The target is a transcriptional regulator from Streptomyces microflavus: MTLQVATHRGPAEGVEAAHPRSARRVPATLAALAGPRHGTVSLPLHLAWSRLREFDLDQPRLQMSCYRLVLGEGMHDDLVEYLNRDLLVTMWPTLRTLISRDSRDVWEGAFDELALSARTAA

The starting antibody Fv, with its heavy chain (HC) and light chain (LC) each numbered sequentially, is: VH: EVQLLESGGGLEQPGGSLRLSCVVSGFTFSSYDMNWVRQAPGKGLEWVAIIHYDGSGKYHADSVKGRFTISRDDSKNTLFLQMNNLRAEDTAVYYCTTDATYSKDQGFDFWGQGTLVTVSS VL: DIVMTQSPLSLPVSPGEPASISCRSTQSDGPPPNLFVDWYLQKPGQSPQLLIYLDSNRFSGVPDRFSGSGSGTYFTLKISRVEAEDFGVYYCVQYMHPPMTFGQGTKLEIK

Structure prediction before any mutation:
Amino acid sequence: MTLQVATHRGPAEGVEAAHPRSARRVPATLAALAGPRHGTVSLPLHLAWSRLREFDLDQPRLQMSCYRLVLGEGMHDDLVEYLNRDLLVTMWPTLRTLISRDSRDVWEGAFDELALSARTAA
Amino acid sequence: EVQLLESGGGLEQPGGSLRLSCVVSGFTFSSYDMNWVRQAPGKGLEWVAIIHYDGSGKYHADSVKGRFTISRDDSKNTLFLQMNNLRAEDTAVYYCTTDATYSKDQGFDFWGQGTLVTVSS
Amino acid sequence: DIVMTQSPLSLPVSPGEPASISCRSTQSDGPPPNLFVDWYLQKPGQSPQLLIYLDSNRFSGVPDRFSGSGSGTYFTLKISRVEAEDFGVYYCVQYMHPPMTFGQGTKLEIK
Repeated sequence: MTLQVATHRGPAEGVEAAHPRSARRVPATLAALAGPRHGTVSLPLHLAWSRLREFDLDQPRLQMSCYRLVLGEGMHDDLVEYLNRDLLVTMWPTLRTLISRDSRDVWEGAFDELALSARTAA
Repeated sequence: EVQLLESGGGLEQPGGSLRLSCVVSGFTFSSYDMNWVRQAPGKGLEWVAIIHYDGSGKYHADSVKGRFTISRDDSKNTLFLQMNNLRAEDTAVYYCTTDATYSKDQGFDFWGQGTLVTVSS
Repeated sequence: DIVMTQSPLSLPVSPGEPASISCRSTQSDGPPPNLFVDWYLQKPGQSPQLLIYLDSNRFSGVPDRFSGSGSGTYFTLKISRVEAEDFGVYYCVQYMHPPMTFGQGTKLEIK
């Protein structure tokens, strides 16, 4: 049972989006990212705001869309809850082309594992 | 039989207010997210607002944020759009529509017939 | 905001001929995200009706002459043989990244 905090900030409604979002949300370590690896993930309404709210991680396009959405709209707690370290590293060569350059630079600068994943997939 | 019936449209002056209603029947209204979508005469579709099934989340297009407020009353199966500080560019047909949900079941895709809002001096 | 750009904006077709409509996503602040689109048809004087959801799934009651595909940023709706009831304006829409945005529409009209 996961209870959504009603007063938690919703990323879609004009929380300060410019620069600090990427840098402030990055977890201290990739090991903190212990989210599910398989099966259907139901994203909370502040992340899955319209139409598609359940993502079957065993289907590649849905897996990719879920991760892009969580990376783009999620706060620190969302990242920790929904992202998995191994999946993130595996998906990173594709994911990095789907997120902003600033976000990509922050994540790759913070985690050598992601920077290496980007280079080895070329 | 599913029905979405919009009302409350009409002619208004810039700076005025209107309240649109959409009365719903034929499905469990409280289970579905709902949208307002508008279409200016001779133009394309523009999303206006969404309200989540439990009323907890409301999102508005930047063009109407601070002026329009989406709300719902599940006891009356009614969706609302409060429109304040109207502008000429708000002139459009306003549609009430279900927000399809693509989980295990196909979502419901139903649109009302629309209600015309005209804003002119 | 994610901009959905449709091509062509007007598509004259004789009944019985195939038709193809495209929709492409762009974003001014970086690369567009990996998206899914839905396709709607608005017939003259009617409200929009859903045809295709999640790029390629036909909605209930939609004939199999309609097909859709998508690559995350480029999406296509095809009609294998246009019928009289197919004329109207077609819209793609994305909803993965707020706000929800529609393409500008493609008018399928009798040649």

All structures and outcomes here are computed predictions, and binding has not been measured.

Problem: What does HC A100Q, in CDR-H3, do to predicted affinity?

Solution: It makes little difference, and the parent sequence stays. Alanine only grazes target R51, while glutamine lies against it and adds a backbone hydrogen bond. HC D99 meanwhile loses its packing with target S50, which may offset this.

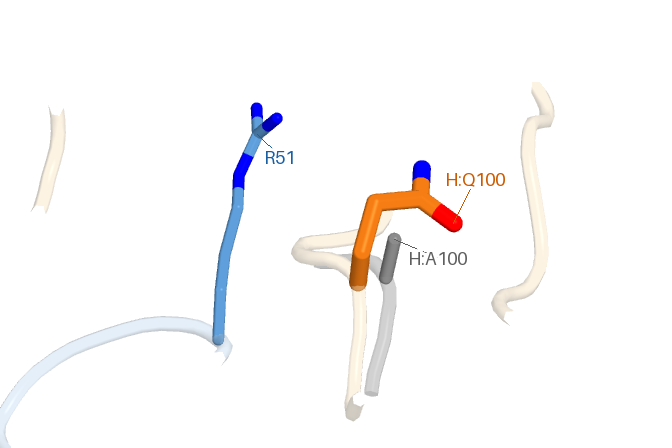
HC A100Q beside target R51, with the old side chain gray, the new one orange and the target blue. In every panel, a dashed line is a polar contact in that particular model; the text counts only contacts that most of the models share.

Problem: How does HC Y102R, in the same loop, fare?

Solution: It is predicted to be very damaging. Tyrosine rests against target R51, and their backbones share a hydrogen bond. With arginine, no reliable complex is predicted, perhaps because it brings positive charge near target R51 and R53.

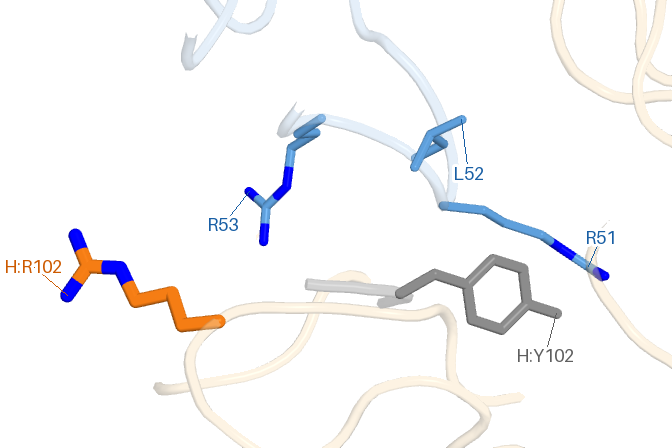
HC Y102R laid onto the parent pose, with target R51, L52 and R53.

Problem: What follows from HC D54N/LC L54A, in CDR-H2 and CDR-L2?

Solution: The pair is predicted to be tolerated, without benefit, and is not kept. The HC position loses a faint touch on target L45, and the LC position loses target L52. Neither contact seems essential, though new contacts elsewhere with target R51 and R61 may compensate.

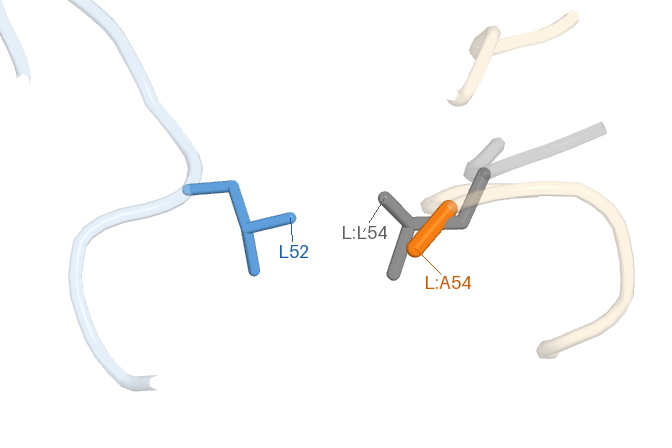
LC L54A beside target L52.

Problem: HC D99E lengthens an acidic side chain in CDR-H3. What is the effect?

Solution: Predicted affinity is lower. Glutamate keeps aspartate's hydrogen bond to target S50 and salt bridge to target R51, but HC H52 loses its hydrogen bond to the target W49 backbone. The extra length may nudge neighbouring contacts out of place.

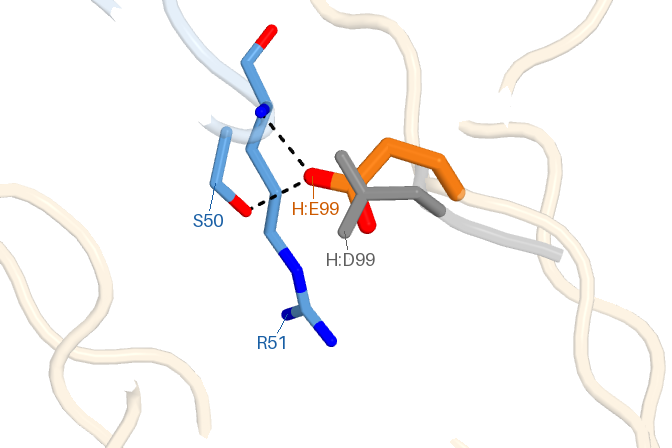
HC D99E with target S50 and R51.

Problem: How does LC Y95D/M100N, in CDR-L3, compare with the parent sequence?

Solution: It scores far below it in silico. The original residues together cover target W49, S50 and R51, and the variant has no dependable pose. Small polar groups probably replace that surface poorly, but the two effects cannot be separated here.

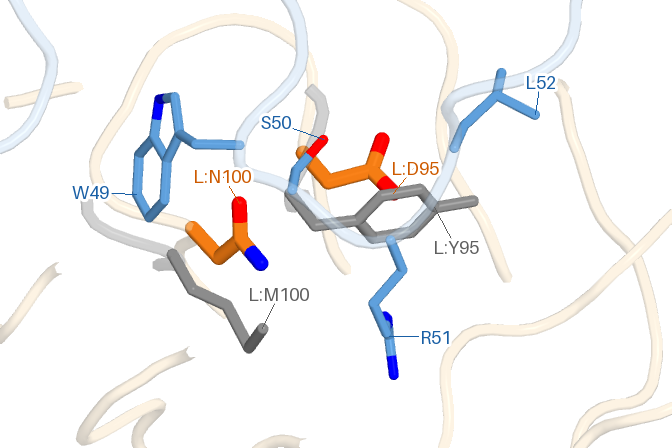
LC Y95D/M100N with target W49, S50, R51 and L52.

Problem: What does LC P32E do in CDR-L1?

Solution: It brings a predicted gain and joins the parent sequence. Proline has no lasting target contact, whereas glutamate brushes target T97 and L98, and LC P33 eases away from target R68. These small shifts do not clearly explain the gain.

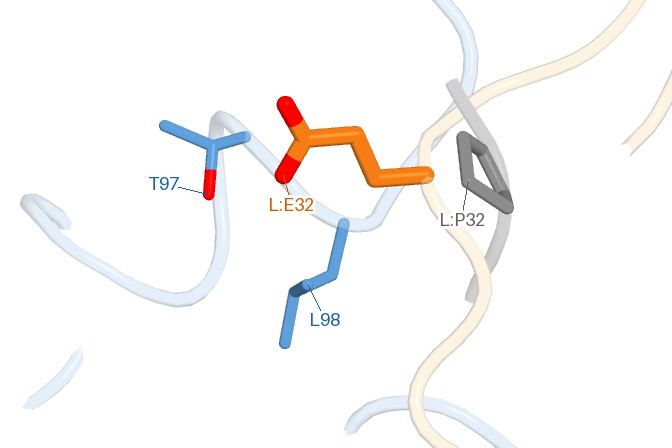
LC P32E near target T97 and L98.

Problem: What happens with LC F36V, further along CDR-L1?

Solution: Predicted affinity is much lower. Phenylalanine spans target L52, R61 and L62, while valine holds none of them, and HC Y102 also loses its contacts with target R51. This patch appears to need a large hydrophobic group.

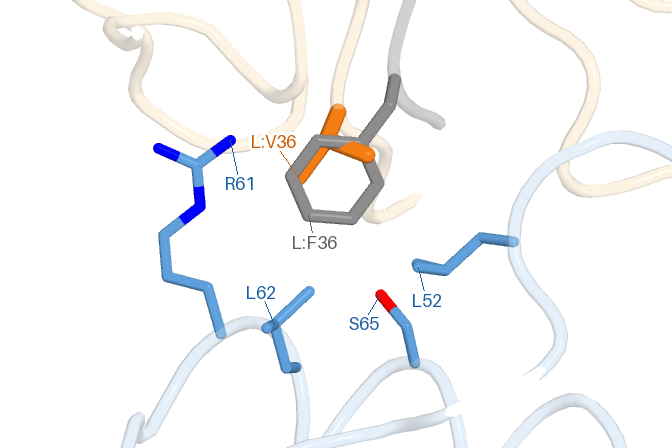
LC F36V with target L52, R61, L62 and S65.

Problem: How does LC Y95M perform?

Solution: It underperforms badly in silico. Tyrosine lies against target R51 and hydrogen-bonds through its backbone to target W49, but methionine yields no trustworthy pose. A flexible hydrophobic chain seems a poor substitute for a flat ring.

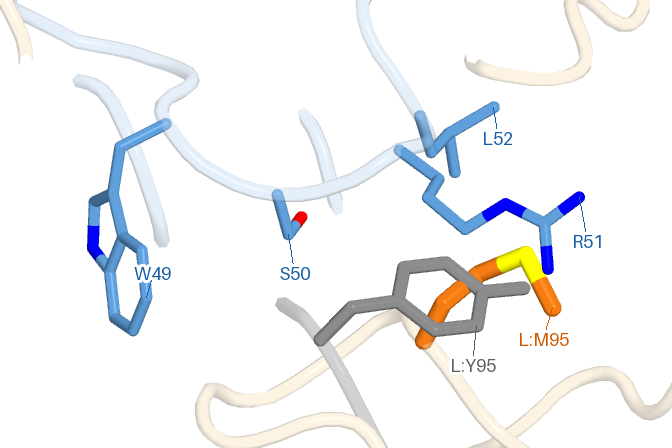
LC Y95M with target W49, S50, R51 and L52.

Problem: What is the effect of LC P33Y, in CDR-L1?

Solution: The prediction is essentially unchanged, so the mutation is left out. Tyrosine makes fuller contact with target R68 than proline does. LC N34 gains a hydrogen bond to target S65 but leaves target L98, suggesting an even trade.

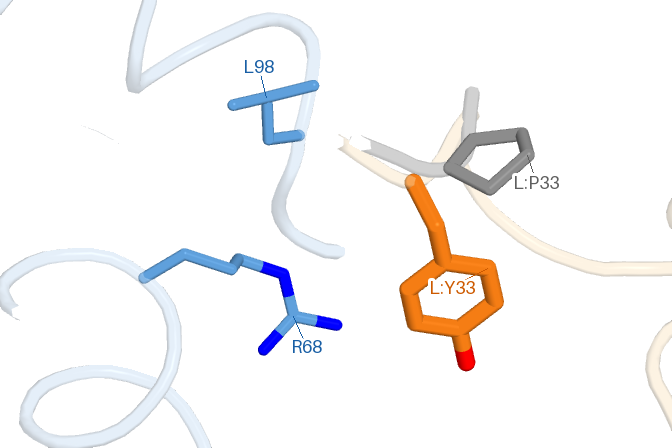
LC P33Y with target R68 and L98, the parent binder laid onto the new pose.

Problem: How does HC A100P/LC Y95F fare?

Solution: It outperforms the parent sequence in silico, and both mutations are carried forward. Proline sits more closely against target R51 than alanine and may stiffen CDR-H3. Phenylalanine keeps tyrosine's contacts and adds target S50, so the hydroxyl looks dispensable. HC D99 loses its packing with target S50 and a salt bridge to target R53. Neither mutation can be credited alone.

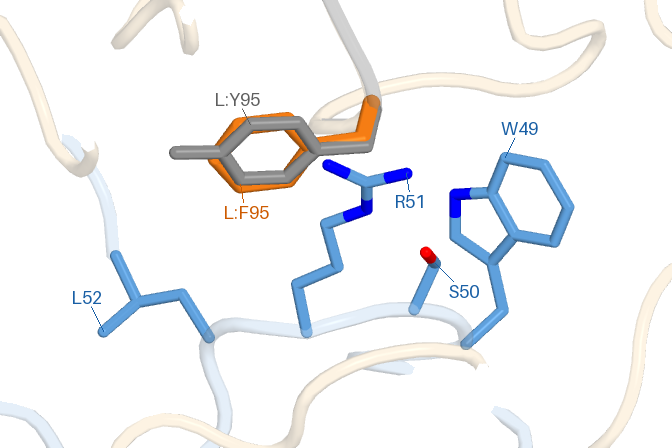
LC Y95F with target W49, S50, R51 and L52.

Problem: What comes of HC I50R/LC D38N, in CDR-H2 and CDR-L1?

Solution: The result is a large predicted loss, with no credible pose. Isoleucine borders target W49, and aspartate forms a salt bridge with target R51. Adding positive charge beside the tryptophan or neutralizing the arginine's partner could each be responsible.

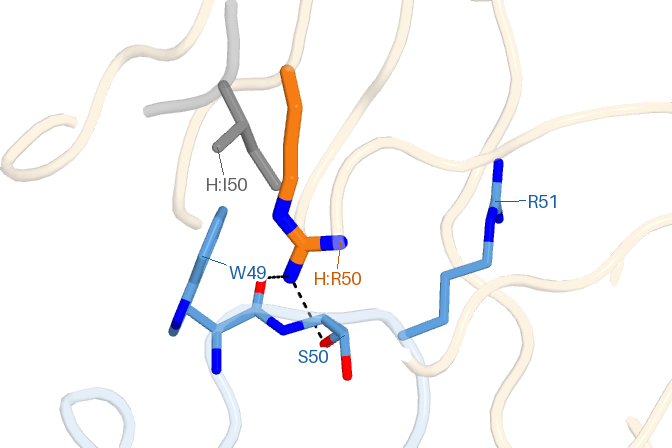
HC I50R with target W49, S50 and R51.

Problem: What does HC T101D do in CDR-H3?

Solution: It is predicted to be advantageous and enters the parent sequence. Threonine only skims target R51 and R53, whereas aspartate forms a salt bridge with target R53, the likely source of the gain. Hydrogen bonds also appear from LC E32 to target T97 and LC G70 to target R61, while HC D99 loses one to the target R51 backbone.

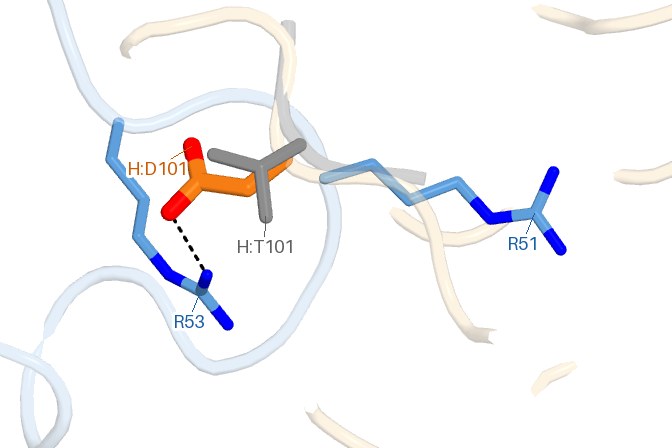
HC T101D with target R51 and R53.

Problem: How does HC H52V, in CDR-H2, affect the design?

Solution: Predicted affinity falls sharply. Histidine touches target L45 and W49 and hydrogen-bonds to the latter's backbone. Valine, with no polar side-chain atoms, retains only target L45. The salt bridge from HC D101 to target R53 also disappears, suggesting that histidine helps position the wider interface.

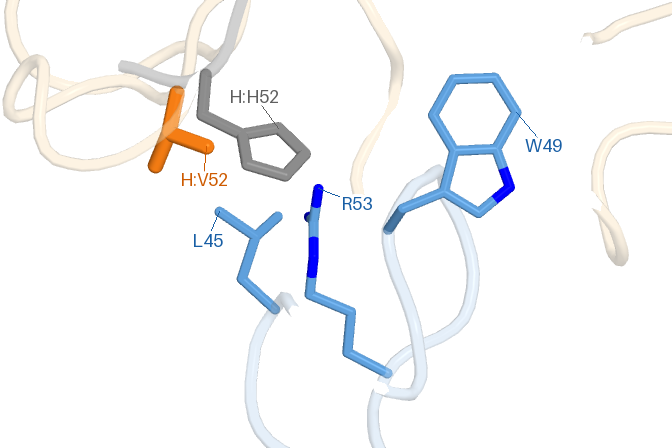
HC H52V with target L45, W49 and R53.

Problem: What is the outcome of HC D99Y/LC P31I, in CDR-H3 and CDR-L1?

Solution: The pair scores far below the parent sequence in silico. Tyrosine contacts target W49, S50 and R51 but forfeits aspartate's salt bridge, and HC W47 and H52 lose interactions with target W49. Isoleucine keeps proline's contacts with target L98, I99 and S100 and adds T97. The lost charge is a plausible cause, though neither mutation is tested alone.

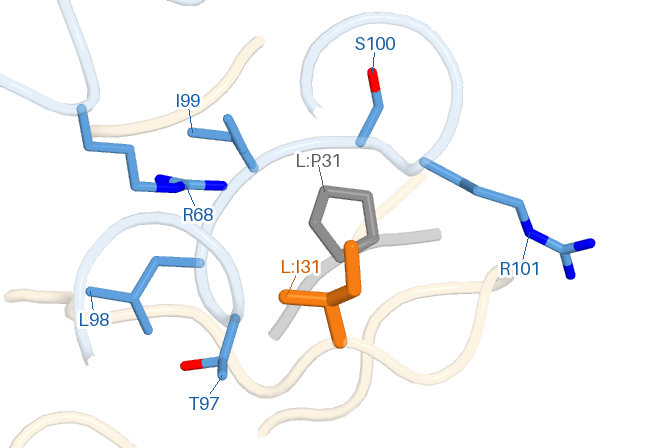
LC P31I with target R68 and T97 through R101.

Problem: How does LC M100L, in CDR-L3, compare?

Solution: It is predicted to be neutral, and methionine stays. Leucine gives up contact with target R51 but keeps target W49, which may be the more important partner here.

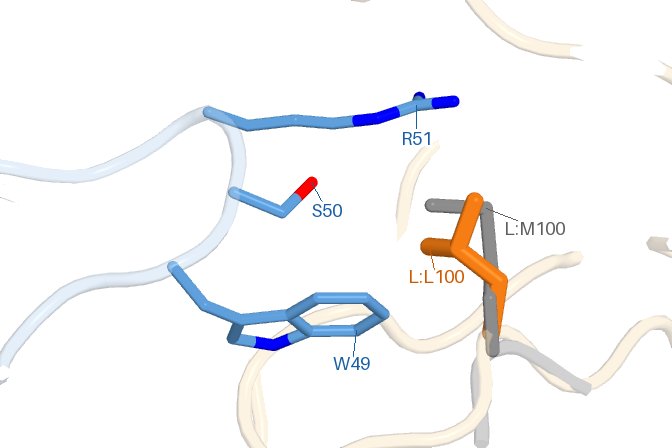
LC M100L with target W49, S50 and R51, the parent binder laid onto the new pose.

Problem: What does LC M100E do at the same position?

Solution: It causes a large predicted loss. Glutamate forms a salt bridge with target R51 but abandons target W49, as does HC I50, and HC H52 no longer rests against it. Alongside the leucine result, this suggests that hydrophobic cover for the tryptophan matters more than another charge pair.

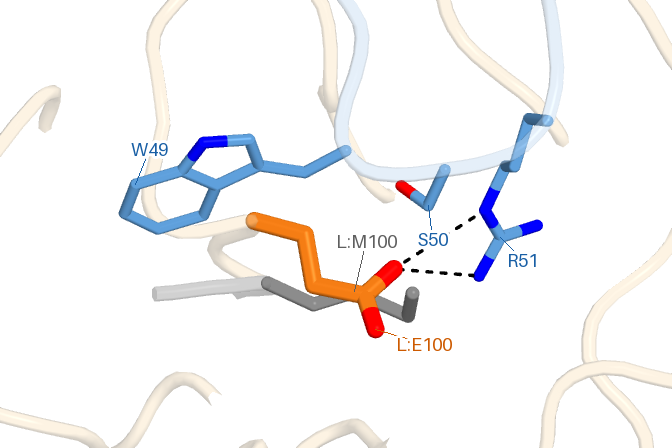
LC M100E with target W49, S50 and R51.

Problem: What is the effect of LC P33F/P98Y, in CDR-L1 and CDR-L3?

Solution: It scores level with the parent sequence in silico and is not adopted. Like the prolines they replace, phenylalanine grazes target L98 and tyrosine meets target W49. Added contacts from LC E32 to target T97 and LC N34 to target R61 bring no evident benefit.

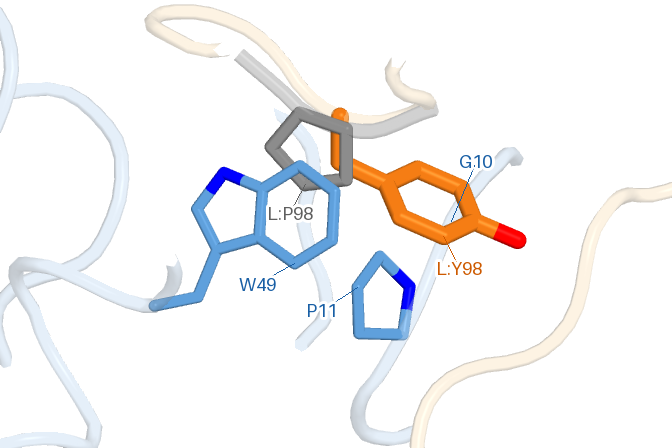
LC P98Y with target G10, P11 and W49, the parent binder laid onto the new pose.

The best design carries HC A100P/T101D and LC P32E/Y95F, and its predicted affinity is far higher than that of the starting antibody: VH: EVQLLESGGGLEQPGGSLRLSCVVSGFTFSSYDMNWVRQAPGKGLEWVAIIHYDGSGKYHADSVKGRFTISRDDSKNTLFLQMNNLRAEDTAVYYCTTDPDYSKDQGFDFWGQGTLVTVSS VL: DIVMTQSPLSLPVSPGEPASISCRSTQSDGPEPNLFVDWYLQKPGQSPQLLIYLDSNRFSGVPDRFSGSGSGTYFTLKISRVEAEDFGVYYCVQFMHPPMTFGQGTKLEIK

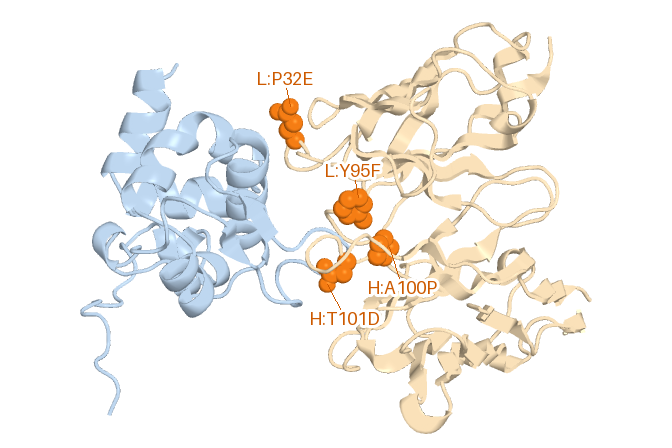
The final complex, with the target pale blue, the binder pale orange and the mutated side chains as orange spheres.

The predictions favor a binder built around the target loop from W49 to R53. Target W49 wants hydrophobic and aromatic neighbours, supplied by HC W47, I50 and Y59 and by methionine or leucine at LC 100, with HC H52 hydrogen-bonding to its backbone. Target R51 is best served by rings at HC 102 and LC 95 and by acidic partners at HC 99 and LC 38, with aspartate preferred to glutamate at HC 99. Target R53 favors aspartate at HC 101, and the patch around target L52, R61 and L62 suits a large ring at LC 36. Glutamate is favored over proline at LC 32, while aromatic residues at LC 33 offer no predicted advantage.

The changes to avoid, on these predictions, are adding positive charge near the target's arginines, removing the central rings or acids, and trading the cover on target W49 for an extra salt bridge.